# Swapping side chains on a minibinder for a major latex protein

The surface this binder covers is a mix of helix, strand and loop, with oily and aromatic side chains lying among charged ones. It belongs to a major latex protein domain containing protein from the plant family Cannabaceae, and the sequence here may be just one domain of it.

Target: MAQLTKIEVQLEIKSSAESFYEVFRSKQHLFPIICPDLVKSIKVIKGDWESVGSIKEWDYVAGNAETAKEMVEEIDEKNKAISLKVLDGEATKYYKNMKFTLQVRGMEQGGSSVKWTLEYEKLNKDIPAPTKYSEAFQVLARNVDAFLSKYA

Starting minibinder, 93 residues: MKLSKDKESRIKEKIKSPKNGPGIFPGRFPNDGSLRIFLYSPSKGIAYSFPYENPLEEKLKQVFIEEELKELKKEFPEELEEIEKLKEEYRKQ

Structure prediction before any mutation:
């Protein structure tokens, strides 16, 4: 029987694809002010805020308070997509090969479509699907959209 | 927190780019009105938000280098003054 290996979320937002993508692409330092109950801190531990291969340490909430180290794995500027690989953290006690992918696409009628994907493998079959991270992303995305309408 | 229009423009500029100078922004969390402080240090690559009741001076030294602390005093004098007033109100509780 195949394991669940992917969670996908699609959202419609009011912001332009460029402005929304840019926050995730190069301005993640804004997350603790945009959504302080979800993201307590982010620290660059290797590289910078913009480059592939950069590693950031997050203190965040997904159900419970957690920490993680994430590496920027791939950036596709043309398609407004970015992939992040989880290197370490609470989630790695339960899942391996965790990878988040964000893609943002403008809609013809205005606003944007956001696709967020979590790829993962459970360390054993009794572990639940990591739906708490998709829930956390939806909160973050809605707060980013609201922030951009006020401050962008 | 109430800000002048010119001051809001400066804060928006600092918020928009991680390569701009350091930032400090006291504010109230919308859900419960609690006071929080956001700190951003481009030199250390740290962006951090915390409830006000924590020791501020230790957090400033943890997050900022001395050059950034001098820049904060120059660019955010009203925010720093507001934080000092809130520290006094908090101690009296």
């Amino acid at each position: 029987m195949a394991q669940l290996t992917k969670i996908e979320v699609q959202l419609e937002i009011k912001s332009s694809a460029e402005s929304f993508y840019e926050v995730f692409r190069s301005k993640q330092h804004l997350f603790p002010i945009i959504c302080p109950d979800l993201v307590k801190s982010i620290k660059v531990i290797k590289g910078d805020w913009e480059s592939v291969g950069s590693i950031k340490e997050w203190d965040y909430v997904a159900g419970n308070a957690e920490t993680a180290k994430e590496m920027v794995e791939e950036i596709d500027e043309k398609n407004k997509a970015i992939s992040l690989k989880v290197l370490d953290g609470e989630a790695t006690k339960y899942y391996k090969n965790m990878k988040f992918t964000l893609q943002v696409r403008g809609m013809e009628q205005g606003g944007s479509s956001v696709k967020w994907t979590l790829e993962y493998e459970k360390l054993n079959k009794d572990i639940p699907a990591p739906t708490k991270y998709s829930e956390a992303f939806q909160v973050l995305a809605r707060n980013v959209d609201a922030f951009l309408s006020k401050y962008a | 927190m109430k800000l002048s229009k010119d001051k809001e423009s400066r804060i928006k500029e600092k918020i928009k780019s991680p390569k701009n100078g350091p930032g400090i922004f006291p504010g109230r969390f919308p859900n419960d009105g609690s006071l929080r402080i956001f700190l951003y240090s481009p030199s250390k690559g740290i962006a951090y938000s915390f409830p006000y009741e924590n020791p501020l001076e230790e957090k400033l030294k943890q997050v900022f280098i001395e050059e950034e602390l001098k820049e904060l005093k120059k660019e955010f004098p009203e925010e720093l003054e507001e934080i000092e007033k809130l520290k006094e109100e908090y101690r009296k509780q």

Every structure and binding outcome below was predicted by computer, and none was measured. A script chose the swaps, all in the binder, and made each variant from the best design so far, called the parent.

## Ala47Glu

Ala47, in the binder's third strand, had no assignable contacts because the starting design could not be placed reliably on the target. With glutamate, predicted binding was weaker, and the swap was dropped. This variant's placement was also uncertain, leaving no structural explanation.

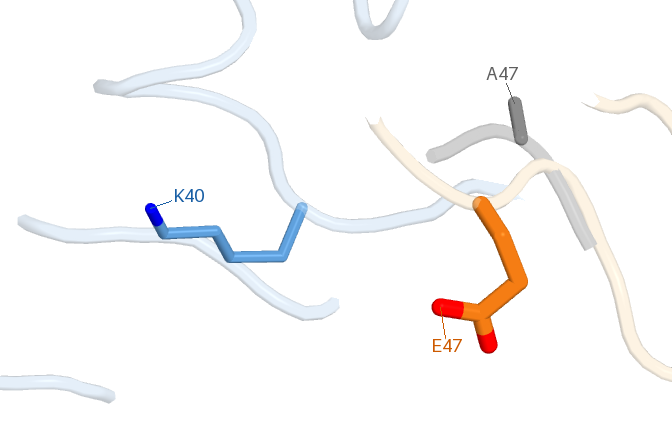
Ala47Glu near target Lys40, with the old binder overlaid on the new pose, the old side chain gray, the new one orange and the target blue. Here and below, any dashes link polar atoms that lie close in one sampled model; some don't hold up in repeat predictions, and the text doesn't count them.

## Lys14Ala/Tyr48Lys

Lys14 in the binder's first helix and Tyr48 in its third strand likewise had no defined partners. Swapping both made predicted binding far stronger, and this variant became the parent. Ala14 hydrogen-bonded through its backbone to target His29, while Lys48 rested against target Ser41. Neither swap can be credited alone.

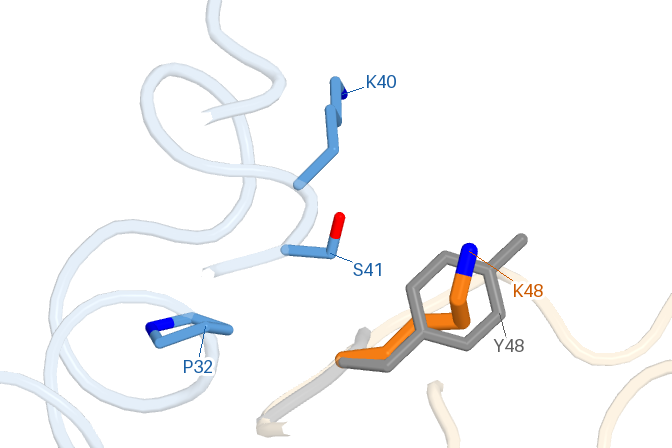
Tyr48Lys with target Pro32, Lys40 and Ser41.

## Lys44Asp

Lys44, in a binder loop, only grazed target Lys43 and Val44. Aspartate was predicted to weaken binding greatly, so the parent stayed. The binder no longer had a well-defined position, a larger effect than such faint contacts explain.

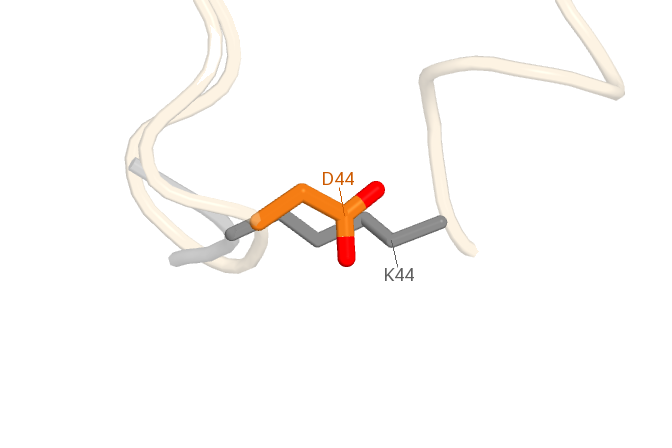
Lys44Asp, with no target residue close enough to draw.

## Phe38Tyr/Ala47Tyr

Phe38, in the binder's second strand, lay against target Pro32 and Ile33. Binder Ala47 touched target His29 and Pro32 and paired backbones with Ile42. Predicted binding was far weaker with the two tyrosines, and both were discarded. No reliable placement remained, perhaps because a large ring could not fit where alanine had sat.

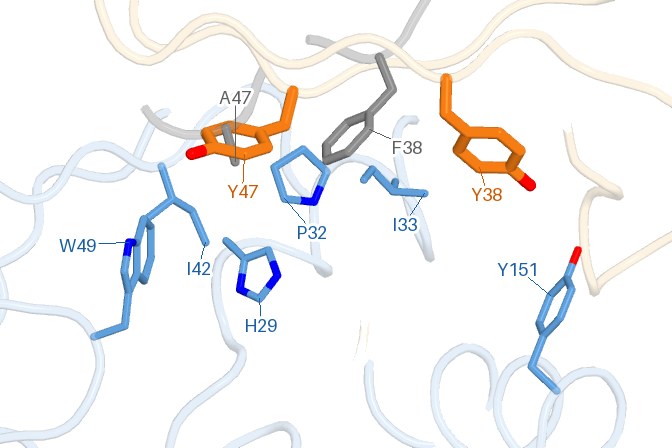
Phe38Tyr/Ala47Tyr among target His29, Pro32, Ile33, Ile42 and Trp49.

## Ala47Thr

The same alanine, tucked against target His29 and Pro32, became threonine. This greatly weakened predicted binding, and alanine stayed. Threonine kept the backbone pairing, hydrogen-bonded to the backbone of target His29 and reached Trp49, but binder Ile11 lost target Tyr151. A branched side chain may have nudged the whole binder, gaining local contacts at a distant cost.

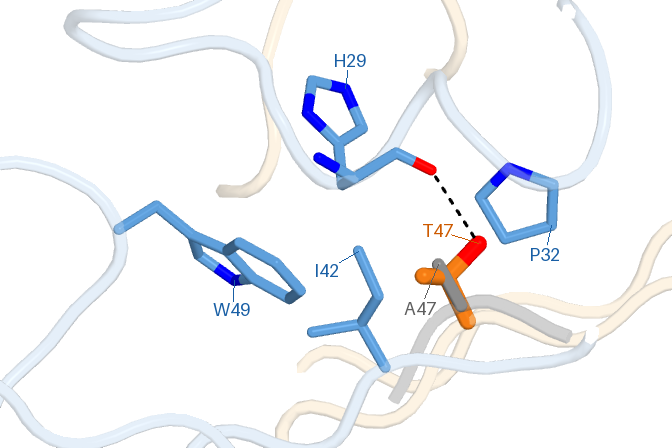
Ala47Thr with target His29, Pro32, Ile42 and Trp49.

## Ile15Tyr

Ile15, in the binder's first helix, leaned on target Leu30, Phe147 and Tyr151, with a backbone hydrogen bond to Lys27. Tyrosine strengthened predicted binding and was carried forward. It kept that bond and lay against target Lys27, Leu30, Leu148 and Ala152. The broad ring probably covered this largely oily patch better.

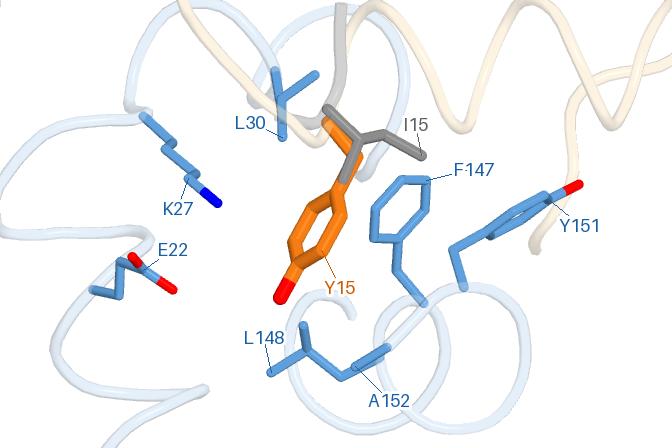
Ile15Tyr among target Lys27, Leu30, Phe147, Leu148, Tyr151 and Ala152.

## Ile11Val

One helical turn away, binder Ile11 nestled against target Ile33, Phe147 and Tyr151. Predicted binding was weaker with valine, which was not kept. One carbon smaller, it made no consistent contact, and binder Glu8 and Pro30 also lost packing. In this parent, isoleucine's reach seemed to help seat the helix.

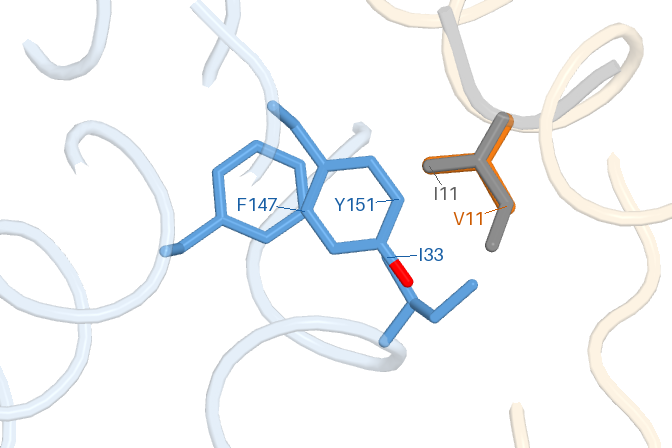
Ile11Val with target Ile33, Phe147 and Tyr151.

## Ser17Asp

Ser17, in a binder loop, just brushed target His29. Aspartate left predicted binding about the same, and the parent stood. It merely skimmed target Lys27, suggesting a position too peripheral to matter much.

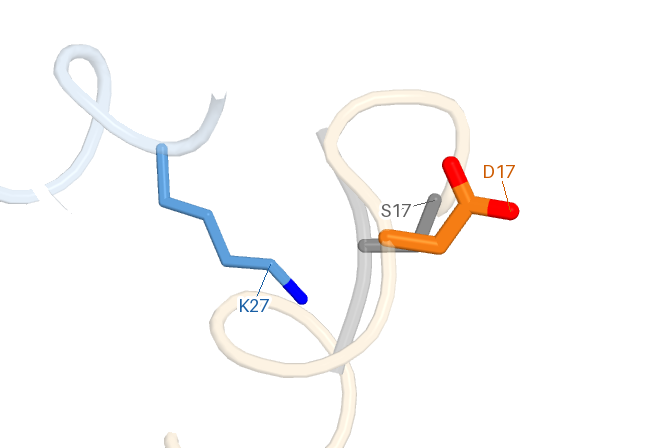
Ser17Asp near target Lys27.

## Tyr15Arg

Binder Tyr15 covered target Lys27, Leu30, Leu148 and Ala152. Arginine was predicted to weaken binding sharply, so tyrosine remained. The new side chain touched target Leu30 and Phe147 and hydrogen-bonded to the Tyr151 backbone, but binder Pro30 and Asn31 lost contacts. A flexible, charged residue probably suited this oily patch poorly.

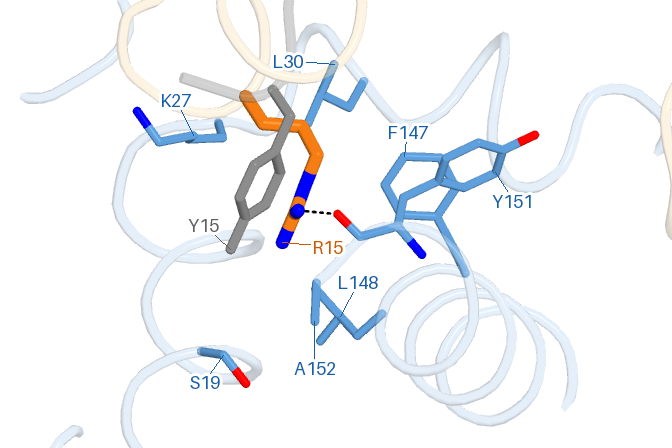
Tyr15Arg among target Lys27, Leu30, Phe147, Leu148 and Tyr151.

## Lys12Arg

Lys12, in the binder's first helix, rested on target Tyr151. Predicted binding was stronger with arginine, giving a new parent. Arg12 kept that contact and added hydrogen bonds to the backbones of target Lys150 and Tyr151, while binder Tyr15 now reached Tyr151 too. Arginine's forked tip likely suited the exposed carbonyls at the end of the target's helix.

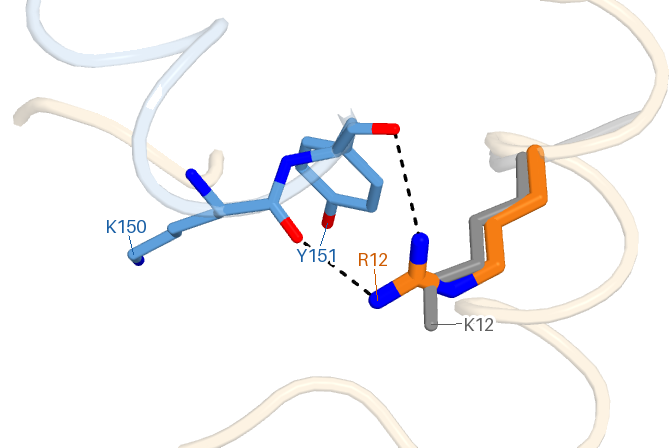
Lys12Arg with target Lys150 and Tyr151.

## Ile11Val/Gly27Phe/Phe29Asn

Binder Ile11 touched target Ile33, Phe147 and Tyr151. In the binder's first strand, Gly27 had no lasting partner, and Phe29 covered target Ile33 and Pro36. Together the swaps made predicted binding far stronger, and all were kept.

Phe27 took over target Ile33 and Pro36, while Asn29 touched Pro36 and hydrogen-bonded to target Asp37. This time Val11 retained isoleucine's partners. Binder Lys19 gained target Ser26 and His29, and binder Tyr15 gained Phe147, although binder Ala14 and Pro18 lost contacts. Relocating the ring may have preserved oily packing while freeing position 29 for a polar partner, but the swaps' shares cannot be separated.

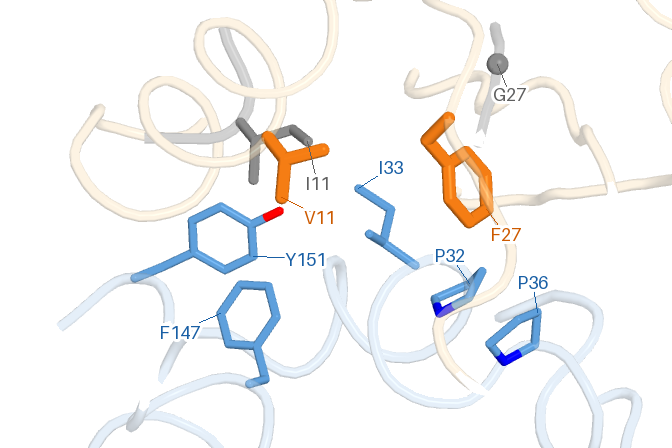
Ile11Val and Gly27Phe with target Pro32, Ile33, Pro36, Phe147 and Tyr151.

## Ser9Glu/Ile65Thr/Leu72Val

The binder's Ser9 (first helix), Ile65 (a loop) and Leu72 (third helix) had no regular contact with the target. Predicted binding was far weaker after these swaps, and they were dropped. The new residues found no partners either, yet binder Lys19 lost target Ser26, His29 and Trp49. Disturbed packing within the binder is one possible cause.

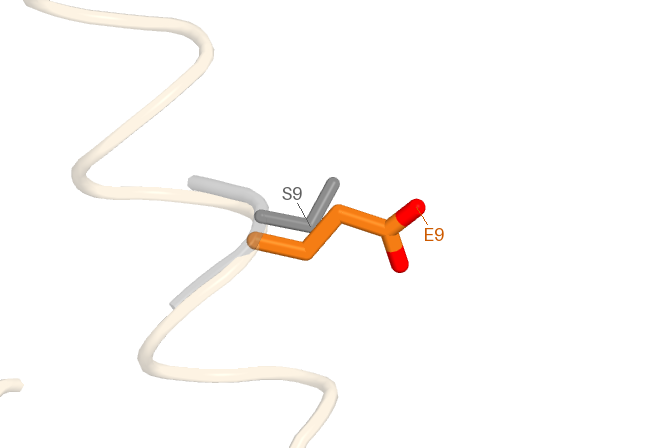
Ser9Glu, with no target residue near enough to show.

## Lys19Leu/Phe38Tyr

Lys19, in a binder loop, hydrogen-bonded to the backbone of target Ser26, lay along His29 and Trp49, and formed a salt bridge with Glu50. Binder Phe38 sat on target Pro32 and Ile33. The pair was predicted to weaken binding greatly and was set aside.

Leu19 held no consistent contact, while Tyr38 kept its packing and hydrogen-bonded to the backbone of target His29. Binder Tyr15 lost target Tyr151, and binder Phe25 lost Ile33, suggesting a wider shift.

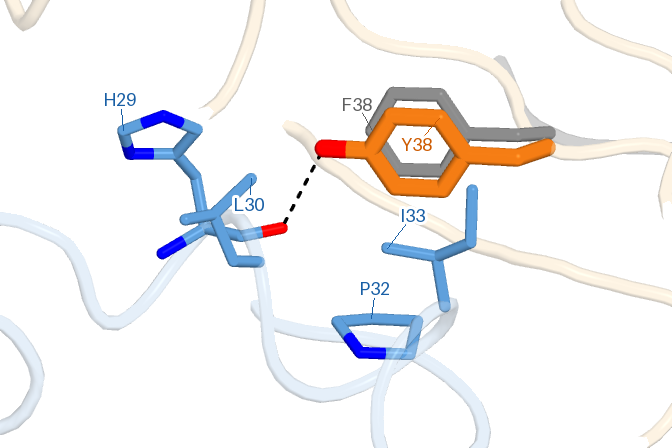
Phe38Tyr with target His29, Leu30, Pro32 and Ile33.

## Lys5Glu/Lys19Leu/Ile46Met

Lys5, in the binder's first helix, had no stable target partner. Binder Lys19 engaged target Ser26, His29, Trp49 and Glu50, and Ile46, in the binder's third strand, touched target Lys43. Predicted binding was essentially unchanged, so the parent stayed. Glu5 remained unengaged, Met46 kept target Lys43, and Leu19 held only His29. Lysine's polar contacts may have been dispensable.

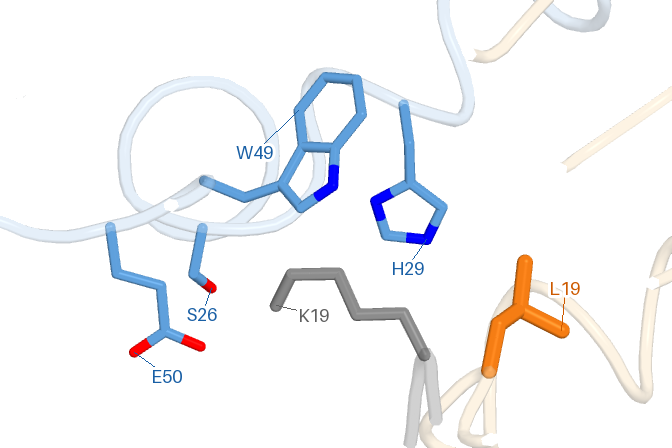
Lys19Leu with target Ser26, His29, Trp49 and Glu50.

## Lys19Leu

Binder Lys19, with those same partners, was now swapped alone. Predicted binding held about level, and lysine was retained. Leucine again touched only target His29, so the salt bridge apparently added little, as is common for charge pairs exposed to water.

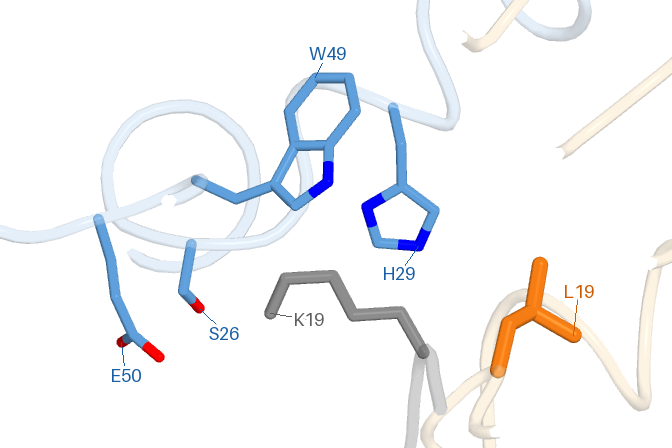
Lys19Leu alone, beside target Ser26, His29, Trp49 and Glu50.

## Phe38Tyr

Binder Phe38, resting on target Pro32 and Ile33, was also swapped alone. The change made little difference to predicted binding and was not adopted. Tyrosine kept the packing and hydrogen-bonded to the backbone of target His29, perhaps only replacing a bond to water. Lys19Leu and Phe38Tyr were thus tolerated separately but not together, which the contacts do not fully explain.

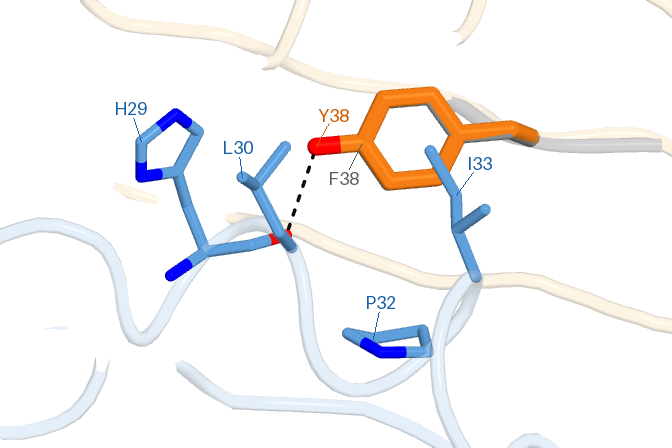
Phe38Tyr alone, beside target His29, Leu30, Pro32 and Ile33.

## The resulting design

The best design carried Ile11Val/Lys12Arg/Lys14Ala/Ile15Tyr/Gly27Phe/Phe29Asn/Tyr48Lys. Its predicted binding was far stronger than the start's, and its interface was modelled with confidence.

Final sequence: MKLSKDKESRVREAYKSPKNGPGIFPFRNPNDGSLRIFLYSPSKGIAKSFPYENPLEEKLKQVFIEEELKELKKEFPEELEEIEKLKEEYRKQ

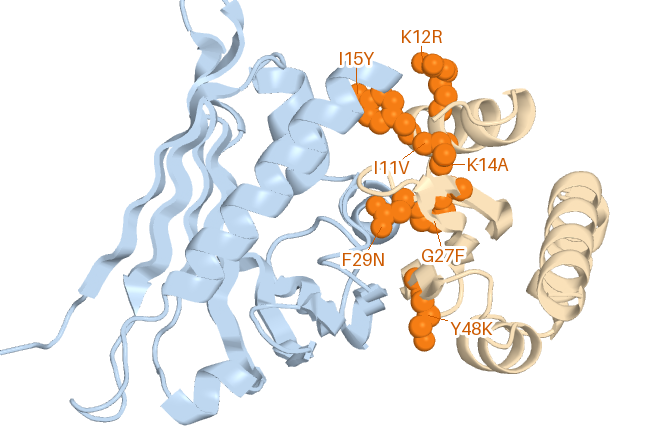
The final complex, with the target pale blue, the binder pale orange and side chains that differ from the start as orange spheres.

## What this target wants

The predictions favored a binder helix laid across the target's oily patch around Leu30, Phe147 and Tyr151. On that helix, tyrosine did best at position 15, and arginine at 12 reached the target's backbone. Position 11 supplied a branched hydrophobic residue, although valine was favored only alongside other swaps.

They also favored aromatic rings at binder positions 27 and 38 over target Pro32, Ile33 and Pro36, with asparagine at 29 facing target Asp37. The binder's third strand paired backbones with target Lys40, Ile42 and Val44, and every variant that enlarged its Ala47 had weaker predicted binding.

Other changes the predictions disfavored were arginine at binder position 15, aspartate at 44, the Lys19Leu/Phe38Tyr pair and the outlying Ser9Glu/Ile65Thr/Leu72Val set. An added hydrogen bond was no guarantee of stronger predicted binding, especially when contacts elsewhere slipped.